# A nanobody against a CARDB domain-containing protein from Longimonas

Target, the Longimonas CARDB domain-containing protein: MLSLLLLGGIGVGCGSDASSRSEDIEVRNFRYVEQPNGEREFTADVHNTGSEDIPIAQIEVSLFDETGAQMGTQHIEVEDIPSNGSRSFTQALAHDGPVGQARVNSVMVP

Starting nanobody, numbered sequentially rather than by an antibody scheme: EVQLVESGGGLVQPGGSLRLSCAASGVTFSTYGMGWFRQAPGKGREFVATHSRIDGTDRTNYADSVKGRFTISRDNAGNSVYLQMNSLRAEDTAVYYCLFDRFFSDNTVAGYGYWGQGTQVTVSS

In silico complex, binder last:
């Protein structure tokens, strides 16, 4: 029975590789908006501050009712975010209840 | 019921100017934002400009692509917002949507907002 927990190798001089590409993603102008026909949607600009294209970013949005009680989450995928560039998205709300506000909880680059 | 009525769109030549108006009704205020987004065919709806009032202080913000050419303003009563668009380019062609947001959203938190119906701006020679 081998229970040796190997501490990782010595990380020397990895500053340029220490940041995840998730840290290169900035979500800007995040909005939760009702259209005239009553449909509700999210819109934002997703900016990649890094030097590499990002094929897919996953944005987790927390949903709240008008009293501030949590109602769940929604995941939004944004594709093909160019290096030093932006991609706008519009995504329908995937929840039937009375969502009153929303928060970008996290961004992940798989 | 919140209602937003946009006007002022039209056809204009490159280098020309247009002024968009948006009047809001059915709203109550203490802190809010109004602004403009636009959508070209086959693209997502992108930010153009906002005018917000936070703690009695007005703030404006612009997309990089329109800075120096577009100016957002608001009447003294606060129920209407305007977008003065100068030095128009073909890439400004889009449907422009008025936004009302009961409080100014930061980059990660959004309150409940409303779109208008949109007004078409076409820049073509």
């Amino acid at each position: 029975m081998l229970s040796l927990l190997l501490l990782g190798g010595i990380g020397v001089g990895c500053g340029s590789d220490a940041s995840s590409r998730s840290e290169d993603i900035e979500v800007r102008n995040f909005r939760y908006v009702e259209q005239p026909n009553g449909e509700r949607e999210f819109t934002a600009d997703v900016h990649n501050t890094g030097s590499e294209d990002i094929p897919i970013a996953q944005i987790e949005v927390s949903l709240f009712d008008e009293t501030g009680a949590q109602m769940g989450t929604q995941h939004i995928e944004v594709e093909d975010i160019p290096s030093n560039g932006s991609r706008s998205f519009t995504q329908a709300l995937a929840h039937d209840g009375p969502v009153g506000q929303a928060r970008v909880n996290s961004v992940m680059v798989p | 019921e919140v209602q937003l009525v946009e006007s002022g769109g039209g056809l204009v030549q490159p280098g020309g100017s247009l002024r968009l108006s948006c009047a809001a009704s059915g709203v109550t205020f203490s802190t809010y934002g109004m602004g403009w987004f636009r959508q070209a065919p086959g693209k997502g709806r992108e930010f153009v400009a906002t005018h917000s009032r936070i703690d009695g202080t007005d703030r404006t913000n612009y997309a990089d692509s329109v800075k120096g050419r577009f100016t957002i303003s608001r009447d003294n009563a606060g129920n209407s917002v305007y977008l003065q668009m100068n030095s128009l380019r073909a890439e400004d062609t889009a449907v422009y949507y008025c936004l009302f947001d009961r409080f100014f959203s930061d980059n990660t938190v959004a309150g409940y907002g409303y779109w208008g119906q949109g007004t078409q701006v076409t820049v073509s020679s």

All structures and binding outcomes here are computational predictions, not measured results.

## CDR3 along the target's Phe30–Glu34 stretch

Our model estimated that Tyr112Ile, in CDR3, diminished binding. The tyrosine had lain against target Tyr32, Glu34, Arg40 and Gly100 and hydrogen-bonded to Glu34. Isoleucine kept much of that packing, reached Val33 and made a backbone hydrogen bond to Gly100. However, the bond to Glu34 went, as did one from framework Trp115 to target Glu41. Isoleucine's β-branched shape may have suited the site poorly. The starting design remained the current lead.

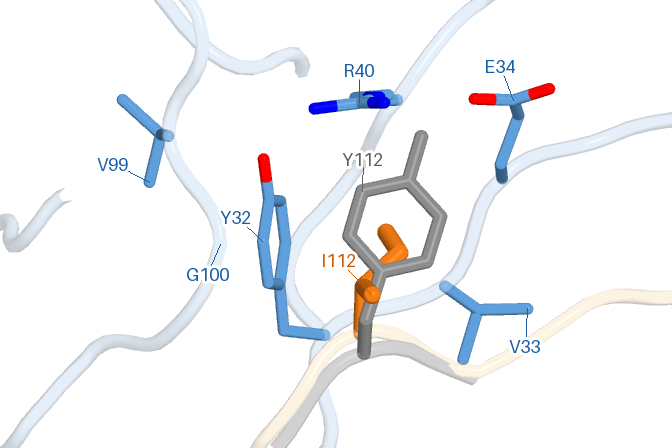
Tyr112Ile beside target Tyr32, Glu34, Arg40 and Gly100, with the old side chain gray, the new one orange and target residues blue. Dashes in these pictures mark polar contacts in a single prediction; some don't hold up in repeat predictions, and the text doesn't count them.

When Ala110Asn + Gly113Lys was introduced into CDR3, predicted binding was greatly weakened, and the model could not place the binder reliably. Ala110 had nestled against target Phe30, Arg31 and Tyr32, its backbone bonded to Ala102, while Gly113 paired with the backbone of target Tyr32 and Glu34. Such close main-chain contact probably left little room for long polar side chains, though either substitution could have been responsible.

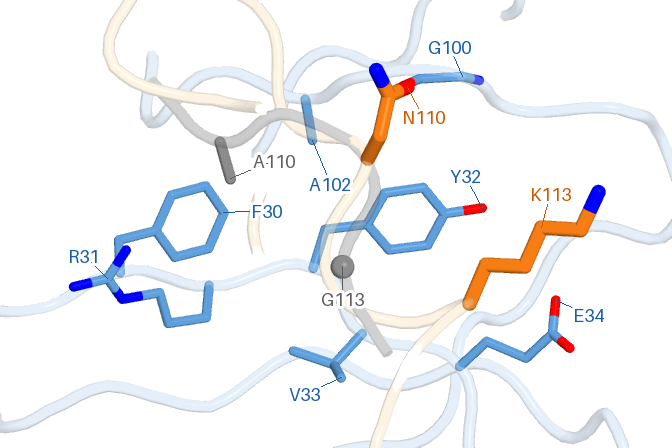
Ala110Asn + Gly113Lys laid onto the earlier pose, near target Phe30–Glu34 and Ala102.

The model suggested that Ser105Thr + Ala110Val, also in CDR3, left affinity far lower than before. Again no dependable pose emerged. Ser105 had made no lasting contact, so suspicion fell on enlarging Ala110 against target Phe30–Tyr32, but an effect of threonine on the loop could not be excluded.

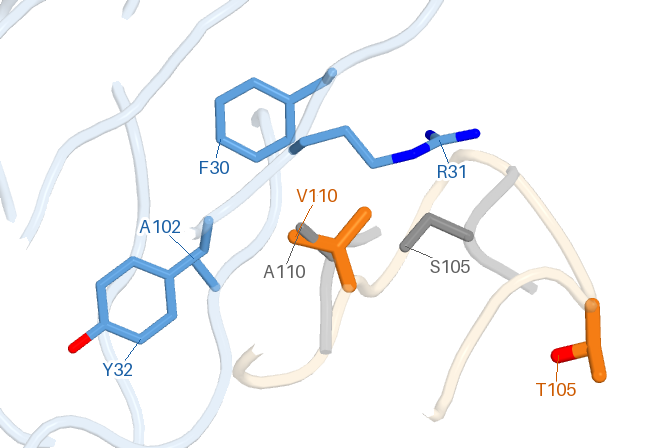
Ser105Thr + Ala110Val, with target Phe30, Arg31, Tyr32 and Ala102.

Following Phe104Tyr + Tyr112Leu, the binder was predicted to bind more strongly, and this became the current lead. Within CDR3, Phe104 had only grazed target Arg31, whereas Tyr104 rested against target Gln101. Leu112 made the same contacts as the earlier isoleucine, so the tyrosine's hydrogen bond to Glu34 was apparently dispensable. The pose shifted, releasing binder Asn107 from target Arg28 and Asn29 and bringing binder Glu1 near the like-charged target Glu34. Neither substitution was tested alone, so the gain belonged to the pair.

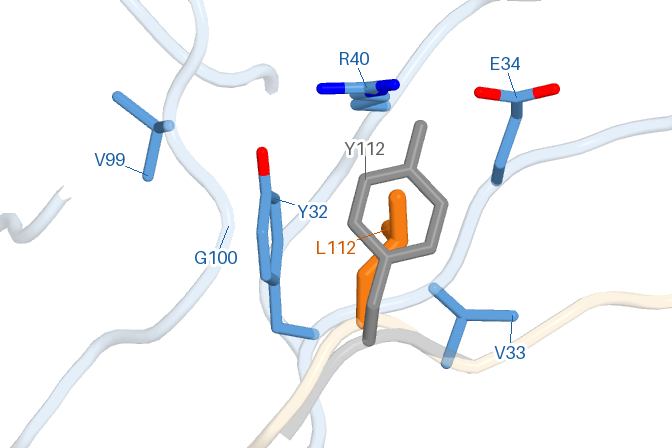
Tyr112Leu among target Tyr32, Val33, Glu34, Arg40 and Gly100.

## The first half of CDR3

Leu99Gly probably left the binder holding the target much less tightly, by the model's estimate. At the base of CDR3, leucine had covered target Val33, and glycine made no stable contact. The binder shifted, and framework Arg45 gained a salt bridge to target Glu41, but this apparently could not make up for the missing hydrophobic packing.

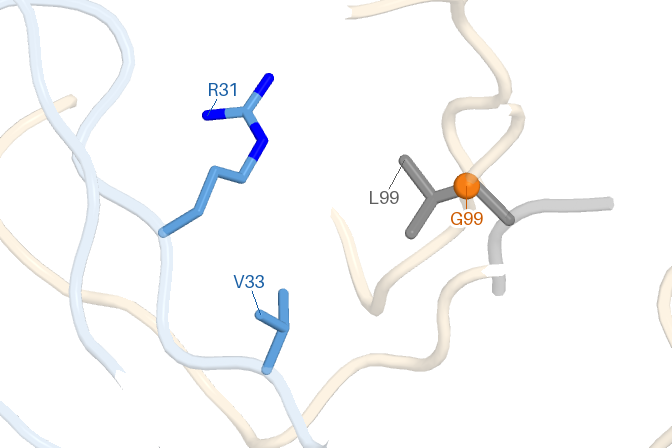
Leu99Gly opposite target Arg31 and Val33.

Our model estimated that Phe103Pro boosted binding, and it was carried forward. Neither residue had a persistent target contact, so proline presumably acted by restricting the loop's shape. The pose moved and CDR3 slipped along the target. Ala110 gave up target Phe30, Arg31 and Ala102, which Val109 now engaged, while binder Asp106 and Asn107 made backbone hydrogen bonds to target Phe30 and Val104, respectively.

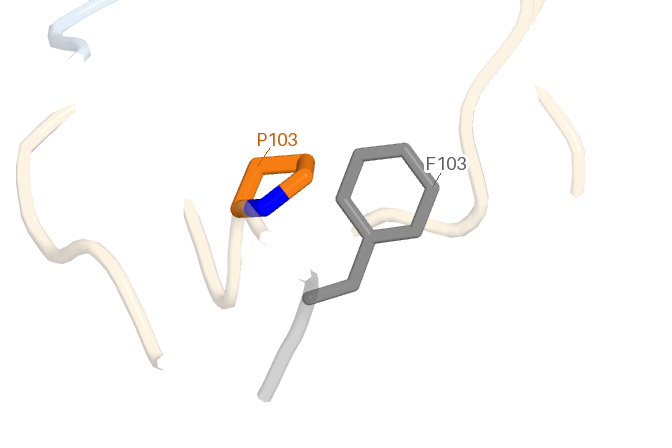
Phe103Pro, with no target residue close enough to be drawn.

## The middle of CDR3

When Gly111Leu was introduced into the current lead, modelled binding was sharply weakened. Glycine had merely brushed target Tyr32 and Gly100. Leucine settled against Tyr32, Val33, Glu34 and Arg40, the site Leu112 had occupied, and bonded to the Gly100 backbone. The pose changed, and binder Leu99 lost target Arg31 and Val33. The new packing thus seemed to come at the expense of the existing fit.

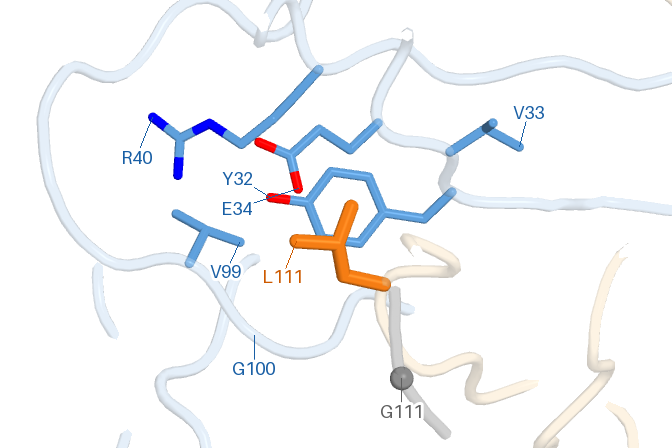
Gly111Leu against target Tyr32, Val33, Glu34, Arg40 and Gly100.

The model suggested that Asp101Ile + Leu112Ile left affinity lower than before. Binder Asp101 had formed a salt bridge with target Arg31, whereas Ile101 made no lasting contact, and binder Leu99 also lost Arg31. Ile112 kept leucine's contacts and added target Gly100. Removing the charge was a plausible cause, but isoleucine at 112 had already fared poorly on its own, so both may have contributed.

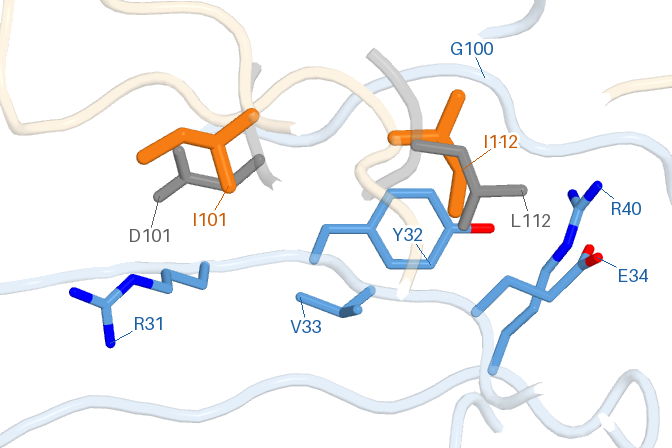
Asp101Ile + Leu112Ile, with target Arg31–Glu34, Arg40 and Gly100.

Following Val109Pro, the binder was expected to bind more weakly. Valine had sat against target Phe30–Tyr32, Gln101 and Ala102, with a backbone hydrogen bond to Ala102. Proline, which has no amide hydrogen to donate, lay instead against target Phe64, Gln101 and Arg103. Binder Ala110 recovered the Ala102 bond while Asp106 and Asn107 lost theirs, suggesting that the ring had forced the loop to rearrange.

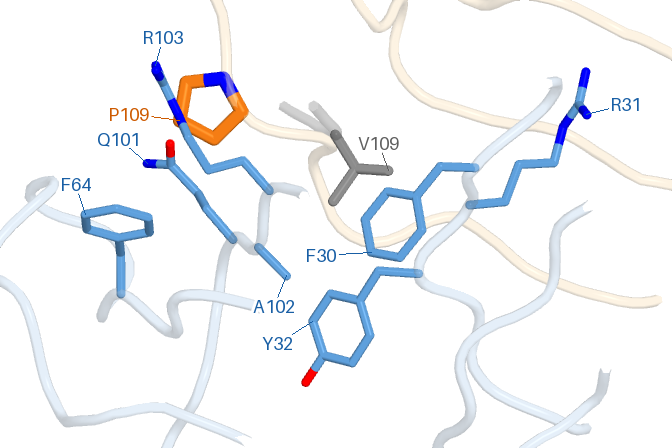
Val109Pro near target Phe30–Tyr32, Phe64 and Gln101–Arg103.

Thr108Ile probably left binding about as tight as before in the model, and it was not kept. Threonine had touched target Arg103. Isoleucine packed against target Val104 and bonded to its backbone, taking over from binder Asn107, while Ala110 returned to target Phe30 and Arg31. The loop appeared to have two alignments of similar merit.

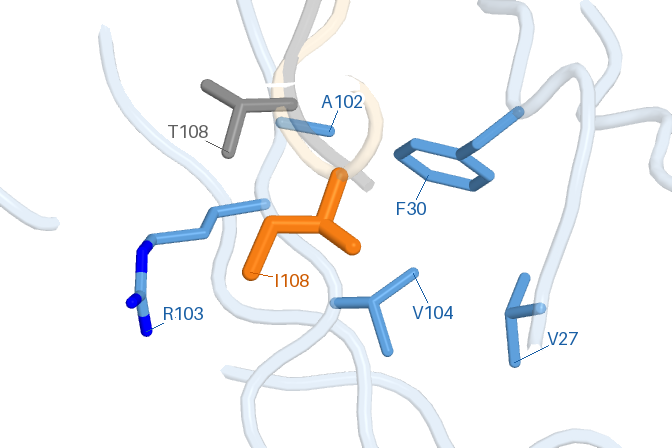
Thr108Ile near target Phe30, Ala102, Arg103 and Val104.

Our model estimated that Asp101Leu + Val109Phe severely diminished binding. It yielded no trustworthy pose. The pair removed the charge facing target Arg31 and put a bulky ring where valine had fitted against target Phe30–Tyr32 and Ala102. Either could have unseated the loop.

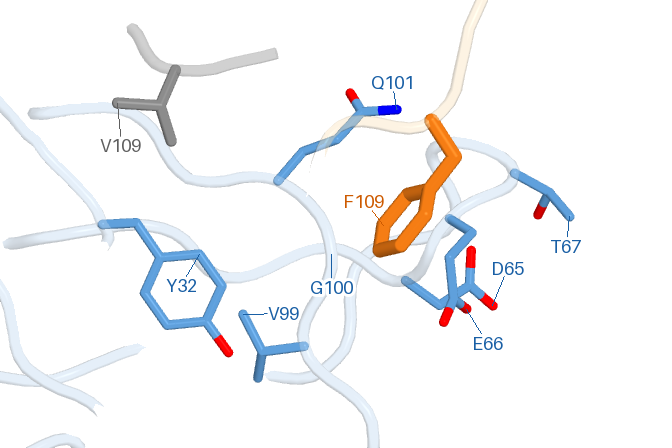
Val109Phe laid onto the earlier pose, near target Tyr32, Asp65–Thr67 and Val99–Gln101.

## The C-terminal end of CDR3

When Tyr114Arg was introduced, predicted binding was greatly weakened. Tyrosine had lain against target Glu34. Arginine formed a salt bridge with it, and framework Arg45 gained another with target Glu41. The contacts did not explain the loss, though exposed ion pairs often repay little of their desolvation cost, and the ring may have supported the loop.

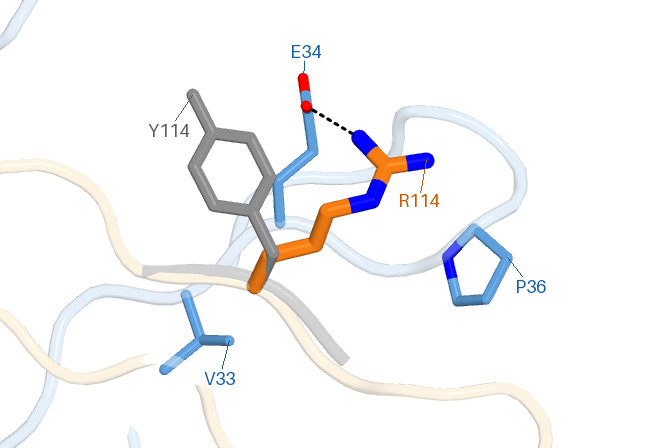
Tyr114Arg beside target Val33, Glu34 and Pro36.

The model suggested that Gly113Pro left affinity far lower than before. No reliable pose remained. Glycine had paired with the backbone of target Tyr32 and Glu34 like a neighboring β-strand. Proline removed the amide hydrogen and restricted the main chain, which probably made that pairing impossible.

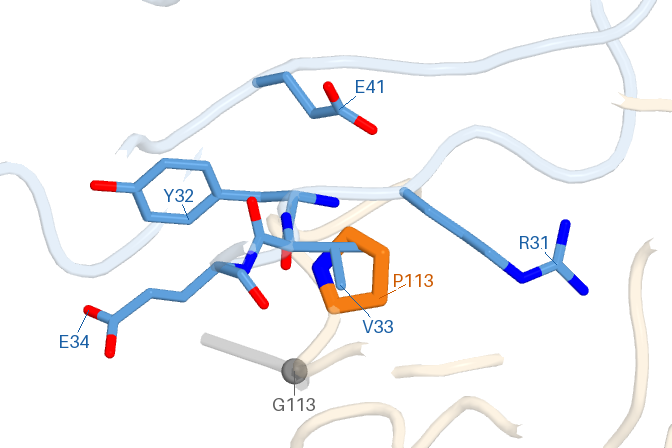
Gly113Pro laid onto the earlier pose, along target Arg31–Glu34 and Glu41.

Following Leu112Pro, the binder was predicted to bind far more weakly. Proline still touched target Tyr32, Val33 and Glu34 but no longer reached Arg40, and binder Tyr114 lost its contact with Glu34. The short, rigid residue likely both underfilled the site and distorted the adjoining strand.

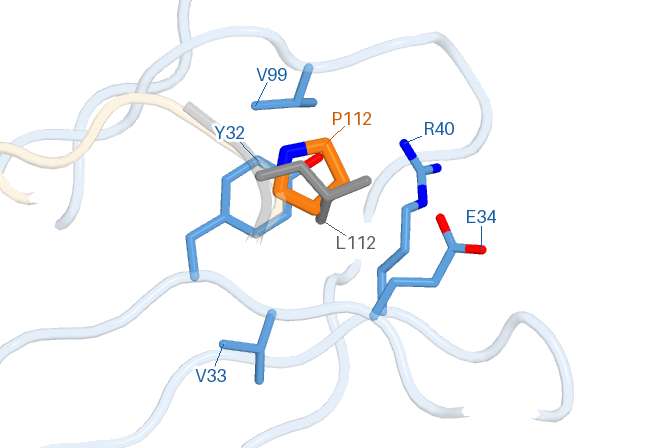
Leu112Pro with target Tyr32, Val33, Glu34 and Arg40.

Gly111Val probably left the binder less tightly bound in the model. Like glycine, valine only skimmed target Tyr32 and Gly100, now also grazing Gln101, and binder Thr108 replaced Asn107 in bonding to target Val104. The contacts offered no clear cause. Taken with the leucine result, this suggested that the loop needed glycine's backbone freedom here.

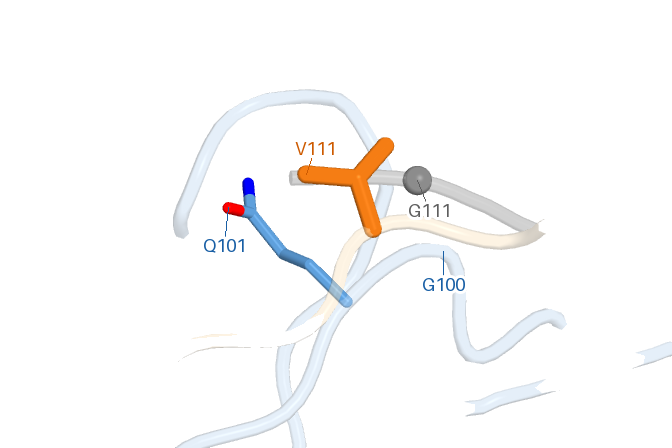
Gly111Val next to target Gly100 and Gln101.

## Around target Arg31

Our model estimated that Asp101Glu, in CDR3, boosted binding, making this the current lead. Glutamate preserved both the packing and the salt bridge with target Arg31. Framework Arg45 gained a hydrogen bond involving the backbone at target Thr43, and framework Phe47 met target Asn29. Binder Asp106 and Asn107 lost their backbone bonds as Thr108 took over target Val104, so those losses, shared with several weaker variants, were evidently tolerable. The extra methylene may have let the framework settle while keeping the ion pair.

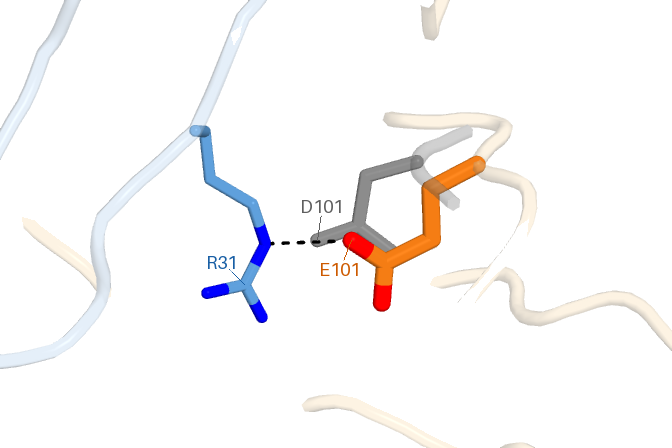
Asp101Glu facing target Arg31.

When Thr50Ser + Leu99Phe was introduced, modelled binding was greatly weakened. Thr50, in CDR2, had just grazed target Arg31, and serine made no consistent contact. Phe99 kept Arg31 but lost target Val33. This echoed Leu99Gly and suggested that leucine's fit to Val33 mattered, although the serine's share was unknown.

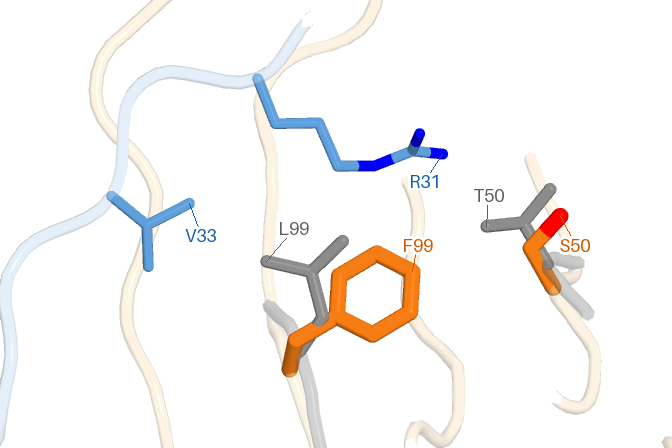
Thr50Ser + Leu99Phe near target Arg31 and Val33.

## The whole interface

The best design carried Asp101Glu + Phe103Pro + Phe104Tyr + Tyr112Leu. It was predicted to bind far better than the starting nanobody, with a confidently modelled interface.

Its sequence: EVQLVESGGGLVQPGGSLRLSCAASGVTFSTYGMGWFRQAPGKGREFVATHSRIDGTDRTNYADSVKGRFTISRDNAGNSVYLQMNSLRAEDTAVYYCLFERPYSDNTVAGLGYWGQGTQVTVSS

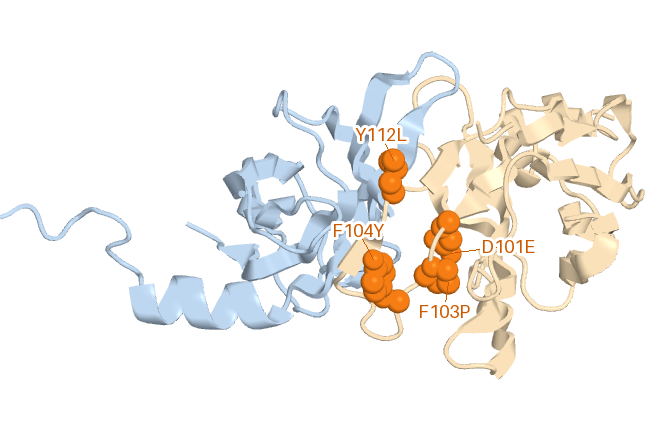
The final complex, with the target pale blue, the binder pale orange and side chains that differ from the start as orange spheres.

The predictions favored a binder that paired its backbone with the target's strands. Binder Gly113 and Trp115 did so along target Tyr32 and Glu34, while Thr108, Ala110 and Leu112 bonded to target Val104, Ala102 and Gly100, respectively. Framework Trp115 also covered target Val33, Gln35 and Thr43, flanked by contacts from Phe37, Arg45, Phe47 and Gln117.

Among binder side chains, the model preferred leucine at 99 over target Val33 and an acid at 101, best of all glutamate, for target Arg31. It favored keeping tyrosine at 114 against target Glu34, valine at 109, alanine at 110 and glycines at 111 and 113. Proline at 103 helped without touching the target, and Leu112 was favored in combination with Tyr104. Position 108 accepted either threonine or isoleucine.

The predictions argued against proline at 109, 112 or 113, isoleucine at 112, arginine at 114 and added bulk at 111. Less certainly, since these came in pairs, they also disfavored larger residues at 99, 109 and 110 and hydrophobic ones at 101.